# Fitting a nanobody around a tyrosine loop

A tyrosine sits in a loop of the target, a cupredoxin domain-containing protein from Acidobacteriaceae, and the starting nanobody surrounds it with framework and CDR residues. All structures and binding effects described here are computed, not measured.

Target: MRFIQSAVIAAALVVLNPMSRFAQQAQVKSTVPVITIHARRYEFSPANIILKQGQQVKLVFVSDDVTHSLAVAGLGLEVRIKKNHSSEVLLTPSKAGNFEGECSIYCGAGHDRMKLGIHVEK

Starting nanobody: QVKLEESGGGLVQAGGSLRLSCAASGRTFSLYIFGWFRQTPGKERELVAAISRKGNITHYADSVKGRFTISRDNAKSTVYLQMNSLKPEDTAVYYCAAKRLGYGGQYWGPGTQVTVSS

In silico complex, binder last:
Amino acid sequence: MRFIQSAVIAAALVVLNPMSRFAQQAQVKSTVPVITIHARRYEFSPANIILKQGQQVKLVFVSDDVTHSLAVAGLGLEVRIKKNHSSEVLLTPSKAGNFEGECSIYCGAGHDRMKLGIHVEK
Amino acid sequence: QVKLEESGGGLVQAGGSLRLSCAASGRTFSLYIFGWFRQTPGKERELVAAISRKGNITHYADSVKGRFTISRDNAKSTVYLQMNSLKPEDTAVYYCAAKRLGYGGQYWGPGTQVTVSS
């Protein structure tokens, strides 16, 4: 019956500081990077983007003129970009390297010039 | 590579309908995107209708929207343009175009004449 002080002291040291839990909540911030890509005849803008392997990104495609479509075979993407609408794609690239996207529906005579360069860093 | 041959053109009265066909010979039809273009003398070819590789995305020029329908039949290796409510201003040579993604260049058919009389 003479060692009650040791048990009480040990229990008191286990109590978490409320300020520490608040700081942990304040540090928990989940943001997904957003890249906006404009499509117009006959270009994507920006024409080149940089992504990171394993990092989720939101790609936002906006048509400035007509309906376009993007295909990136190496990343398994096909995205419709309707006139006067935005299209959003969540992507987590699994492979590092350089990938080429191209317009995947005819938009006019200069269609072949519409390319999007995608570089995925390790 | 692919060879394209259009058919179904001709003379039709205003308000009438025509169905153009674009027969594609060669391998891998399902890997191509297609478009119908038209050209009048002294003007550049203009895109009329376009269809994606899978056929689930289409595009139309404003001047034909609601009147023309593009479709594809992968089993028959054929692309169609259904043209309804035809107008004299639709008179042109209509060309089928094809491109395989990831490859340079485009393939064109020889064209078919469509003439719409008032």

Numbering is sequential along each chain, with no antibody scheme. The tyrosine is target Y106, and nearby on the target are the hydrophobic I105 and the charged E78, R80 and E102. Each round makes substitutions in the binder's parent sequence, the best design so far.

## The tyrosine loop and its surroundings

Round 1 substitutes G to R at position 35, a CDR1 site that only grazes target Y106. The predicted effect on binding is strongly unfavorable. No reliable pose emerges, probably because arginine cannot fit where glycine leaves room for the target loop.

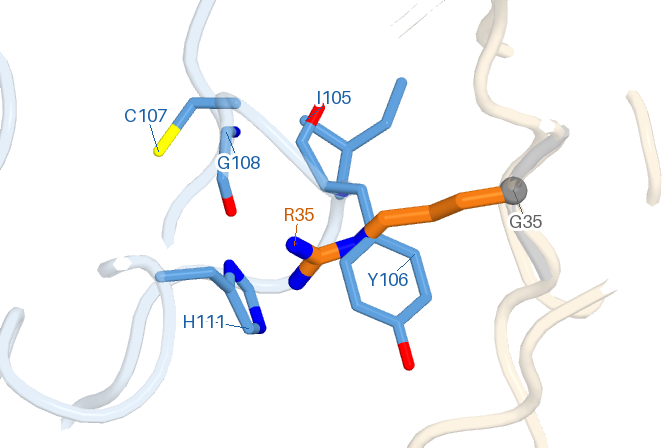
G to R at position 35, overlaid on the earlier pose near target Y106, with the old side chain gray, the new one orange and target residues blue. Only one of the repeated predictions is pictured each time, with dashes for its possible hydrogen bonds; a bond that most other predictions lack is treated as absent in the text.

Round 2 pairs I to F at position 51, which brushes target I105, with L to R at position 101, which rests against target E102 and S104. Predicted affinity drops sharply, and the model finds no convincing complex. Arginine might seem a natural partner for E102, but its effect cannot be separated from that of the bulkier phenylalanine.

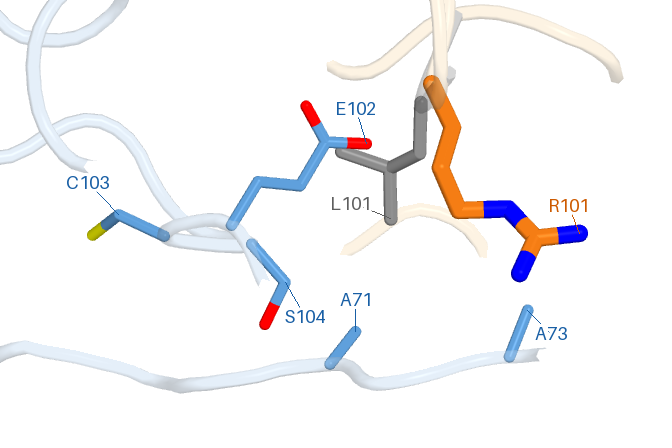
L to R at position 101, near target E102 and S104.

Round 3 makes A to V at position 97 and K to R at position 99, both in CDR3. Binder A97 touches target Y106, while binder K99 hydrogen-bonds to Y106 through the backbone, contacts H111 and forms a salt bridge with D112. Relative to the parent sequence, modelled affinity is raised, and both substitutions are kept.

Binder V97 still meets the tyrosine, and binder F37 gains contact with target A109. Binder R99 now pairs with target E102 and hydrogen-bonds to H111 and the C103 backbone. Arginine can donate hydrogen bonds in several directions, which may explain the gain, though valine could also contribute.

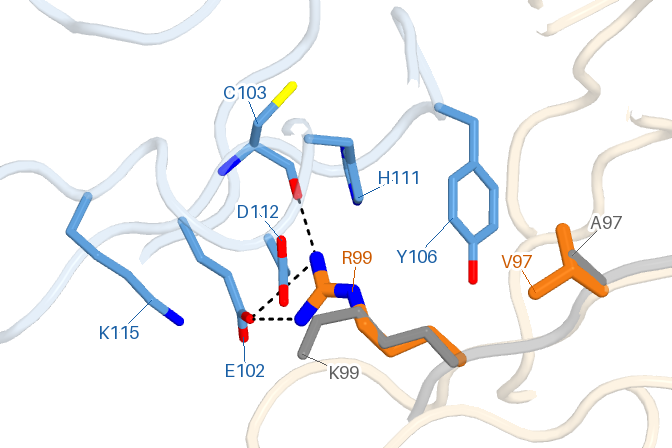
K to R at position 99 and A to V at position 97, with target E102, C103, Y106 and H111.

Round 4 makes three conservative CDR2 substitutions: R to K at position 53, K to R at position 54 and I to L at position 57. Binder R53 forms a salt bridge with target E78, binder K54 has no stable partner, and binder I57 lies against target R80 and I105. The combination is predicted to be very harmful to binding. It yields no dependable pose, so contacts offer no explanation.

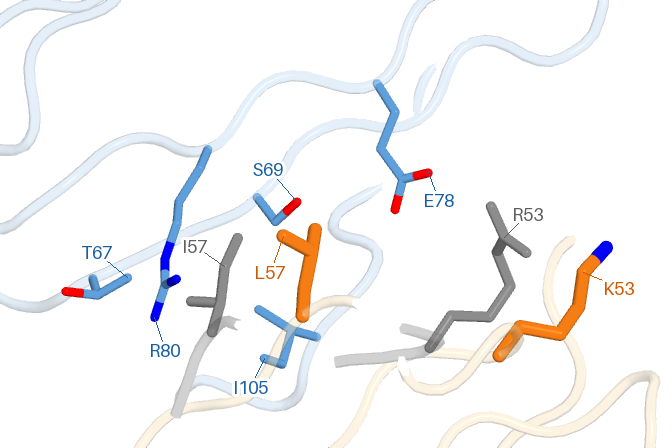
I to L at position 57 and R to K at position 53, near target E78, R80 and I105.

Round 5 combines I to Q at position 33, G to M at position 35 and Q to V at position 106. Binder I33 covers target S104, I105 and Y106, binder G35 skims that tyrosine, and binder Q106 hydrogen-bonds to it. The computed verdict is strongly unfavorable, with no settled pose. Lost hydrophobic contact, crowding and a missing hydrogen bond are all plausible causes.

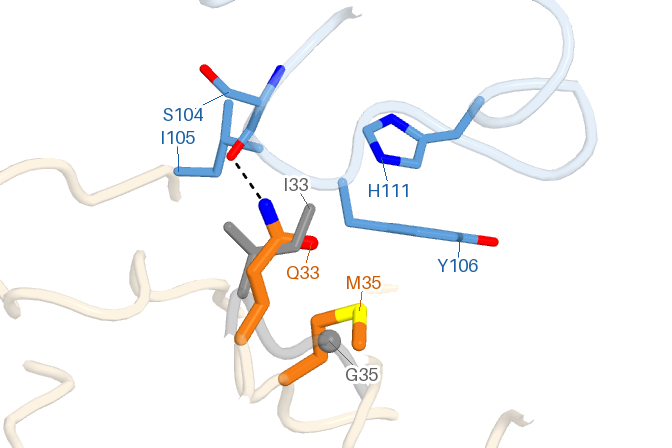
I to Q at position 33 and G to M at position 35, near target S104, I105 and Y106.

Round 6 tries L to G at position 101, removing the side chain that meets target E102 and S104. Predicted affinity falls steeply, and the binder cannot be placed reliably. Leucine probably supplies useful packing and steadies CDR3, whereas glycine makes the loop more flexible.

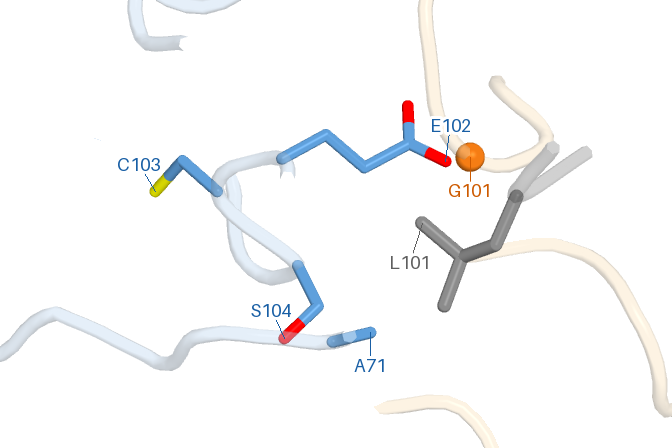
L to G at position 101, overlaid on the earlier pose near target E102 and S104.

## CDR2 and target R80

Round 7 introduces N to D at position 56, where asparagine lightly touches target R80. Modelled affinity is neither raised nor lowered appreciably, so the parent sequence stands. The aspartate makes a backbone hydrogen bond with R80 but no salt bridge: neighboring opposite charges do not always pair.

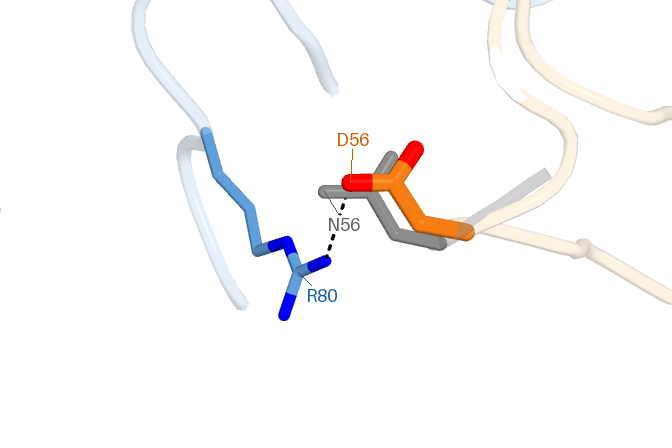
N to D at position 56, beside target R80.

Round 8 takes N to D at position 56 again, with I to L at position 57 and G to T at position 105. The first two sites touch target R80, the isoleucine also meets target I105, and the glycine has no steady partner. The set is predicted to benefit binding and enters the parent sequence.

Binder D56 now forms a salt bridge with target R80, and binder L57 extends its contacts to target T67. Binder T105 makes no lasting contact, and binder R99 no longer lies against target Y106. Since aspartate alone is neutral, leucine may help seat CDR2 for the charge pair, although a role for threonine cannot be excluded.

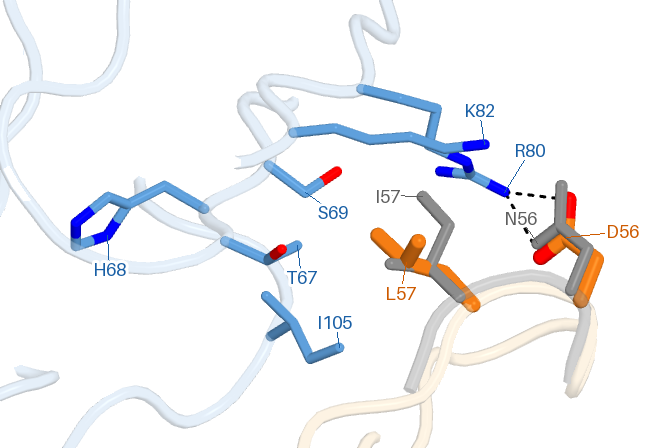
I to L at position 57 and N to D at position 56, with target T67, R80 and I105.

## CDR1 and CDR2 along the site

Round 9 makes I to K at position 33, L to I at position 57 and Q to D at position 106. Binder I33 spans target S104 to Y106, binder L57 meets target T67, R80 and I105, and binder Q106 touches target Y106 and D112. The predicted effect is strongly unfavorable.

Binder K33 hydrogen-bonds to target H111 and the C103 backbone, while binder R99 loses E102 and C103 and turns to D112. Binder I57 loses target T67, and binder D106 sits near the like-charged target D112. Lysine may be displacing the arginine, but any of these changes could matter.

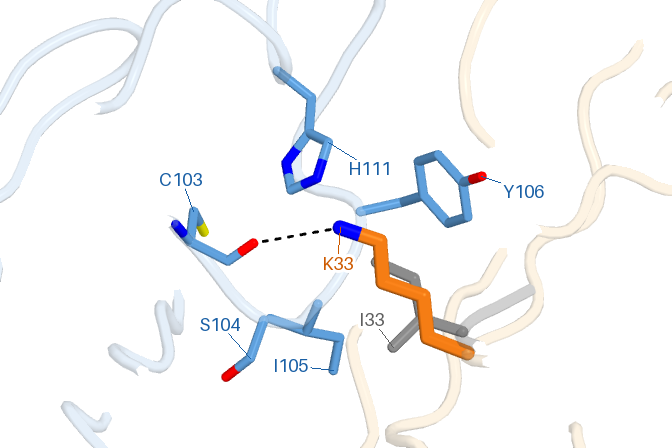
I to K at position 33, with target C103, Y106 and H111.

Round 10 pairs I to G at position 33 with F to T at position 34, whose phenylalanine makes only marginal contact with target Y106. Predicted affinity goes far down, with no credible pose. Glycine removes the side chain covering the target loop, and threonine may weaken the nanobody's core.

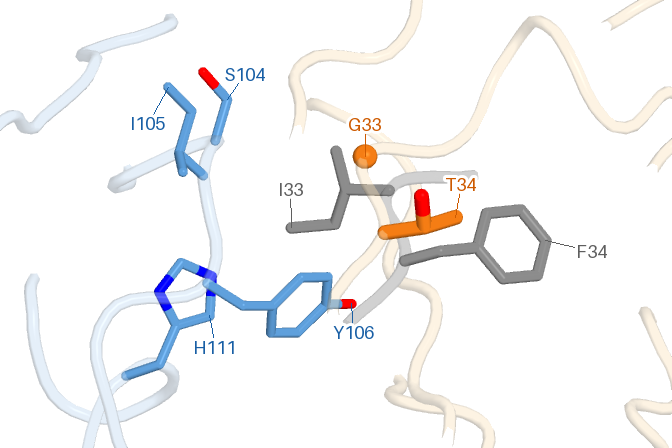
I to G at position 33 and F to T at position 34, near target I105 and Y106.

Round 11 substitutes D to S at position 56, the salt-bridge partner of target R80. Computed affinity is greatly lowered, and no trustworthy pose remains. Serine is short and uncharged, and likely cannot hold the arginine.

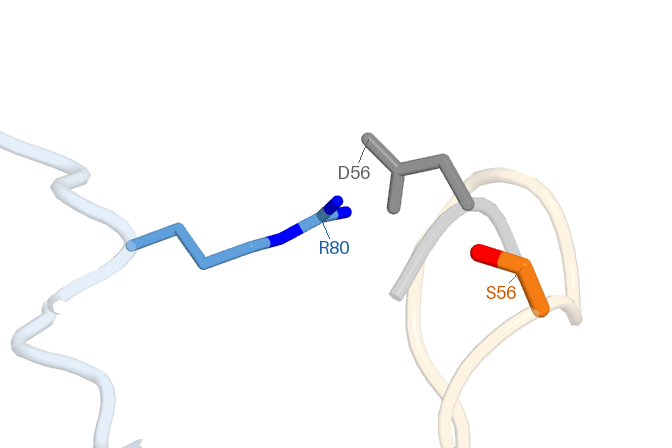
D to S at position 56, near target R80.

Round 12 makes R to Y at position 53, which pairs with target E78. This is predicted to harm binding. The tyrosine touches and hydrogen-bonds to E78, and binder K54 takes over the salt bridge. A rigid, neutral ring apparently suits this acidic spot less well than a flexible, positive chain.

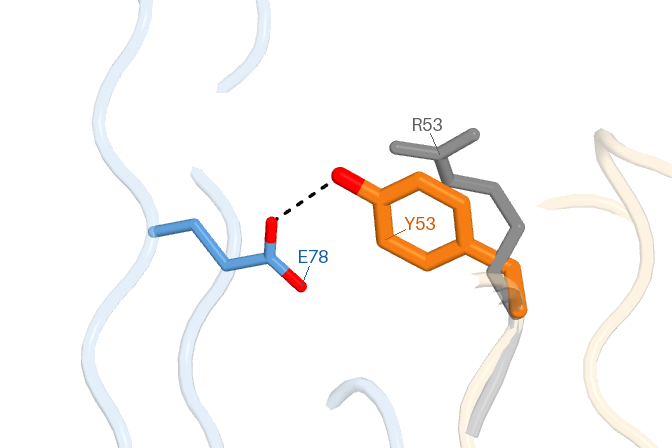
R to Y at position 53, beside target E78.

Round 13 tries G to N at position 35, at the edge of target Y106. The computed call is strongly unfavorable, without a reliable pose. Even a modest side chain fares poorly here, suggesting a need for glycine's small size or backbone freedom.

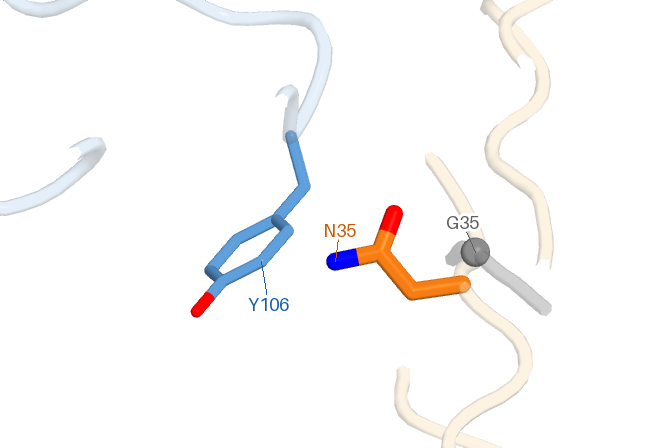
G to N at position 35, near target Y106.

Round 14 substitutes D to Y at position 56, again the partner of target R80. Predicted affinity drops sharply, and the model cannot settle on a complex. Aromatic rings can stack on arginine, but this site seems to prefer the compact shape that aspartate and asparagine share.

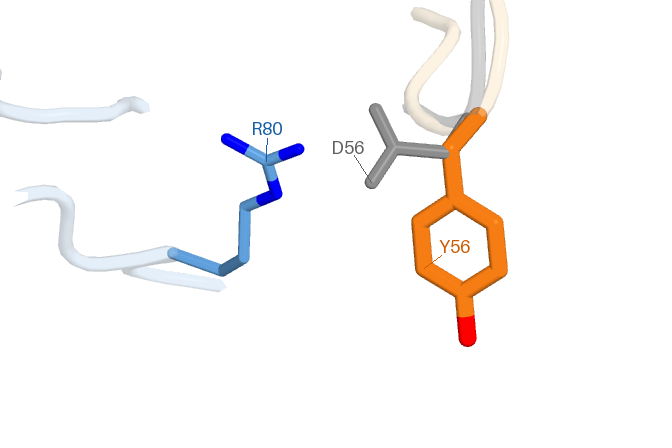
D to Y at position 56, overlaid on the earlier pose near target R80.

## The rim and neighboring contacts

Round 15 makes Y to E at position 103, a CDR3 site with no steady target contact. Modelled affinity is raised, and the substitution joins the parent sequence. The glutamate has no steady partner either, so contacts do not explain the gain. An effect on loop shape or overall charge is possible.

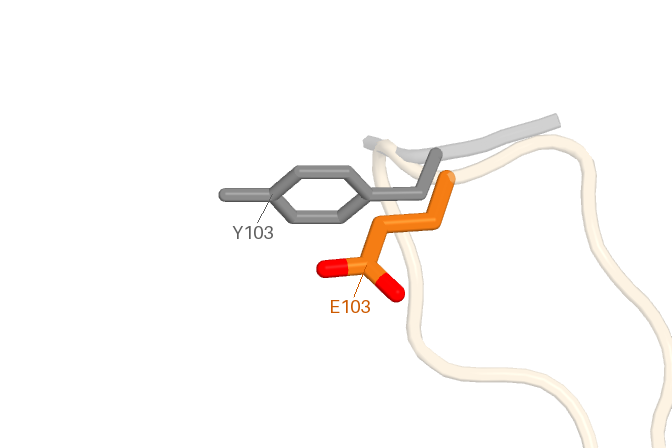
Y to E at position 103, with no target residue close enough to draw.

Round 16 isolates R to K at position 53, opposite its salt-bridge partner, target E78. For predicted binding this is inconsequential, and arginine stays. Lysine makes no stable contact, so the bridge appears dispensable. Given the tyrosine result, nearby positive charge or flexibility may be enough.

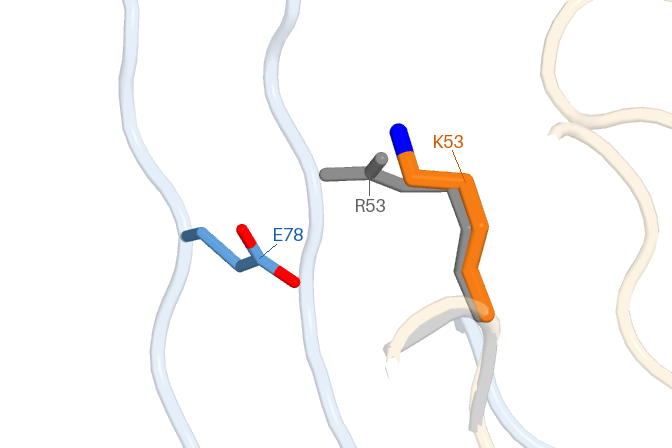
R to K at position 53, near target E78.

Round 17 substitutes L to M at position 57, which touches target T67, R80, K82 and I105 in the current parent sequence. The predicted effect is unfavorable. Methionine keeps R80 and gains S69 but loses the other three, and binder F37 loses target A109. Branched leucine probably fills this patch better than an unbranched chain.

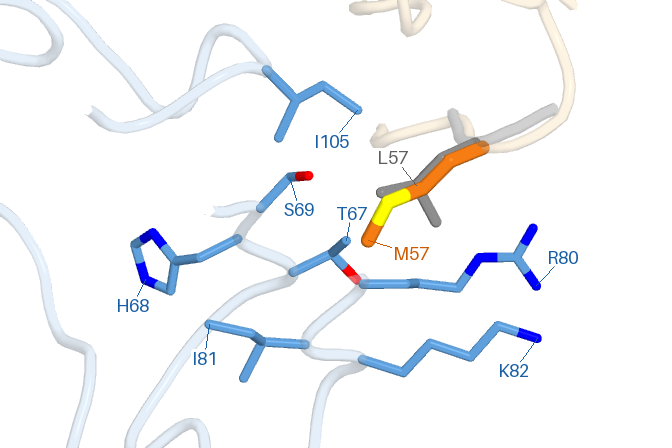
L to M at position 57, with target T67, S69, R80, K82 and I105.

Round 18 pairs T to Y at position 58, which brushes target I105, with V to Y at position 97, which meets target Y106. Predicted affinity falls steeply. Both tyrosines keep those contacts, but binder I33 loses target Y106, and binder F37 loses target G108 and A109. Added bulk, perhaps at position 97, seems to push the loop out of its seat.

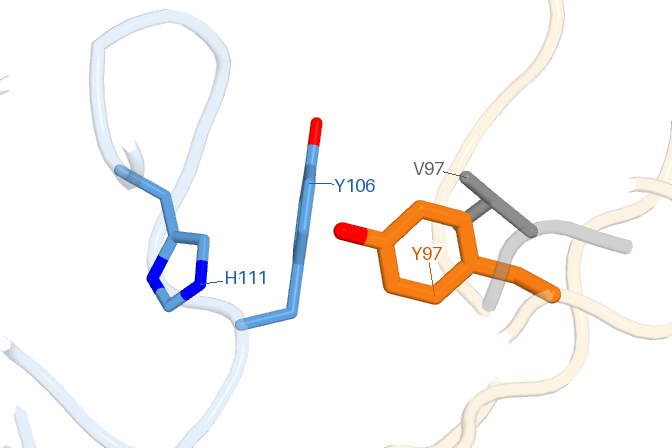
V to Y at position 97, with target Y106 and H111.

Round 19 isolates K to R at position 54, which grazes target E78. Computed affinity is essentially unchanged, and lysine stays. Arginine forms a salt bridge with E78, but exposed ion pairs often gain little over contact with water. Each round 4 substitution is thus tolerated in another setting, leaving that result unexplained.

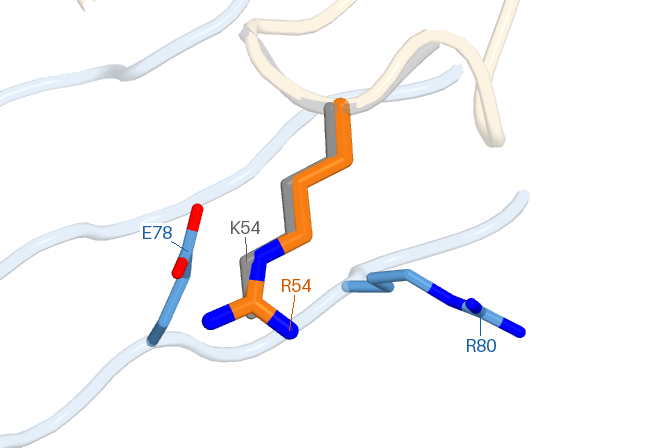
K to R at position 54, with target E78 and R80.

## The assembled interface

The best design is the round 15 sequence, carrying D56, L57, V97, R99, E103 and T105. It is predicted to bind far better than the start, with moderate confidence in the modelled interface.

Final nanobody: QVKLEESGGGLVQAGGSLRLSCAASGRTFSLYIFGWFRQTPGKERELVAAISRKGDLTHYADSVKGRFTISRDNAKSTVYLQMNSLKPEDTAVYYCVARRLGEGTQYWGPGTQVTVSS

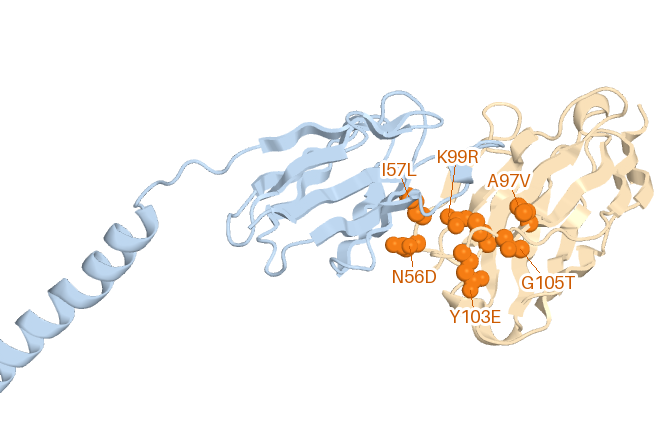
The final complex, with the target pale blue, the binder pale orange and side chains that differ from the start as orange spheres.

## What this target wants

The predictions favor a snug, mostly hydrophobic cradle for target I105 and Y106, built from binder I33, F37, L47, A50 and V97, with glycine at position 35 and a hydrogen bond from binder Q106. In CDR3, they favor arginine at position 99 to engage target E102, C103 and H111, leucine at position 101 for packing, and glutamate over tyrosine at position 103. In CDR2, they favor aspartate at position 56 and leucine at position 57 against target R80, with arginine or lysine at position 53. Support for I33, V97, R99 and Q106 comes from combined substitutions, and F37, L47 and A50 are never varied.

The predictions argue against side chains at position 35, glycine at 101, serine or tyrosine at 56, tyrosine at 53 and methionine at 57. They also suggest caution with bulk or added charge around the tyrosine loop, and give little reward for an extra salt bridge to target E78.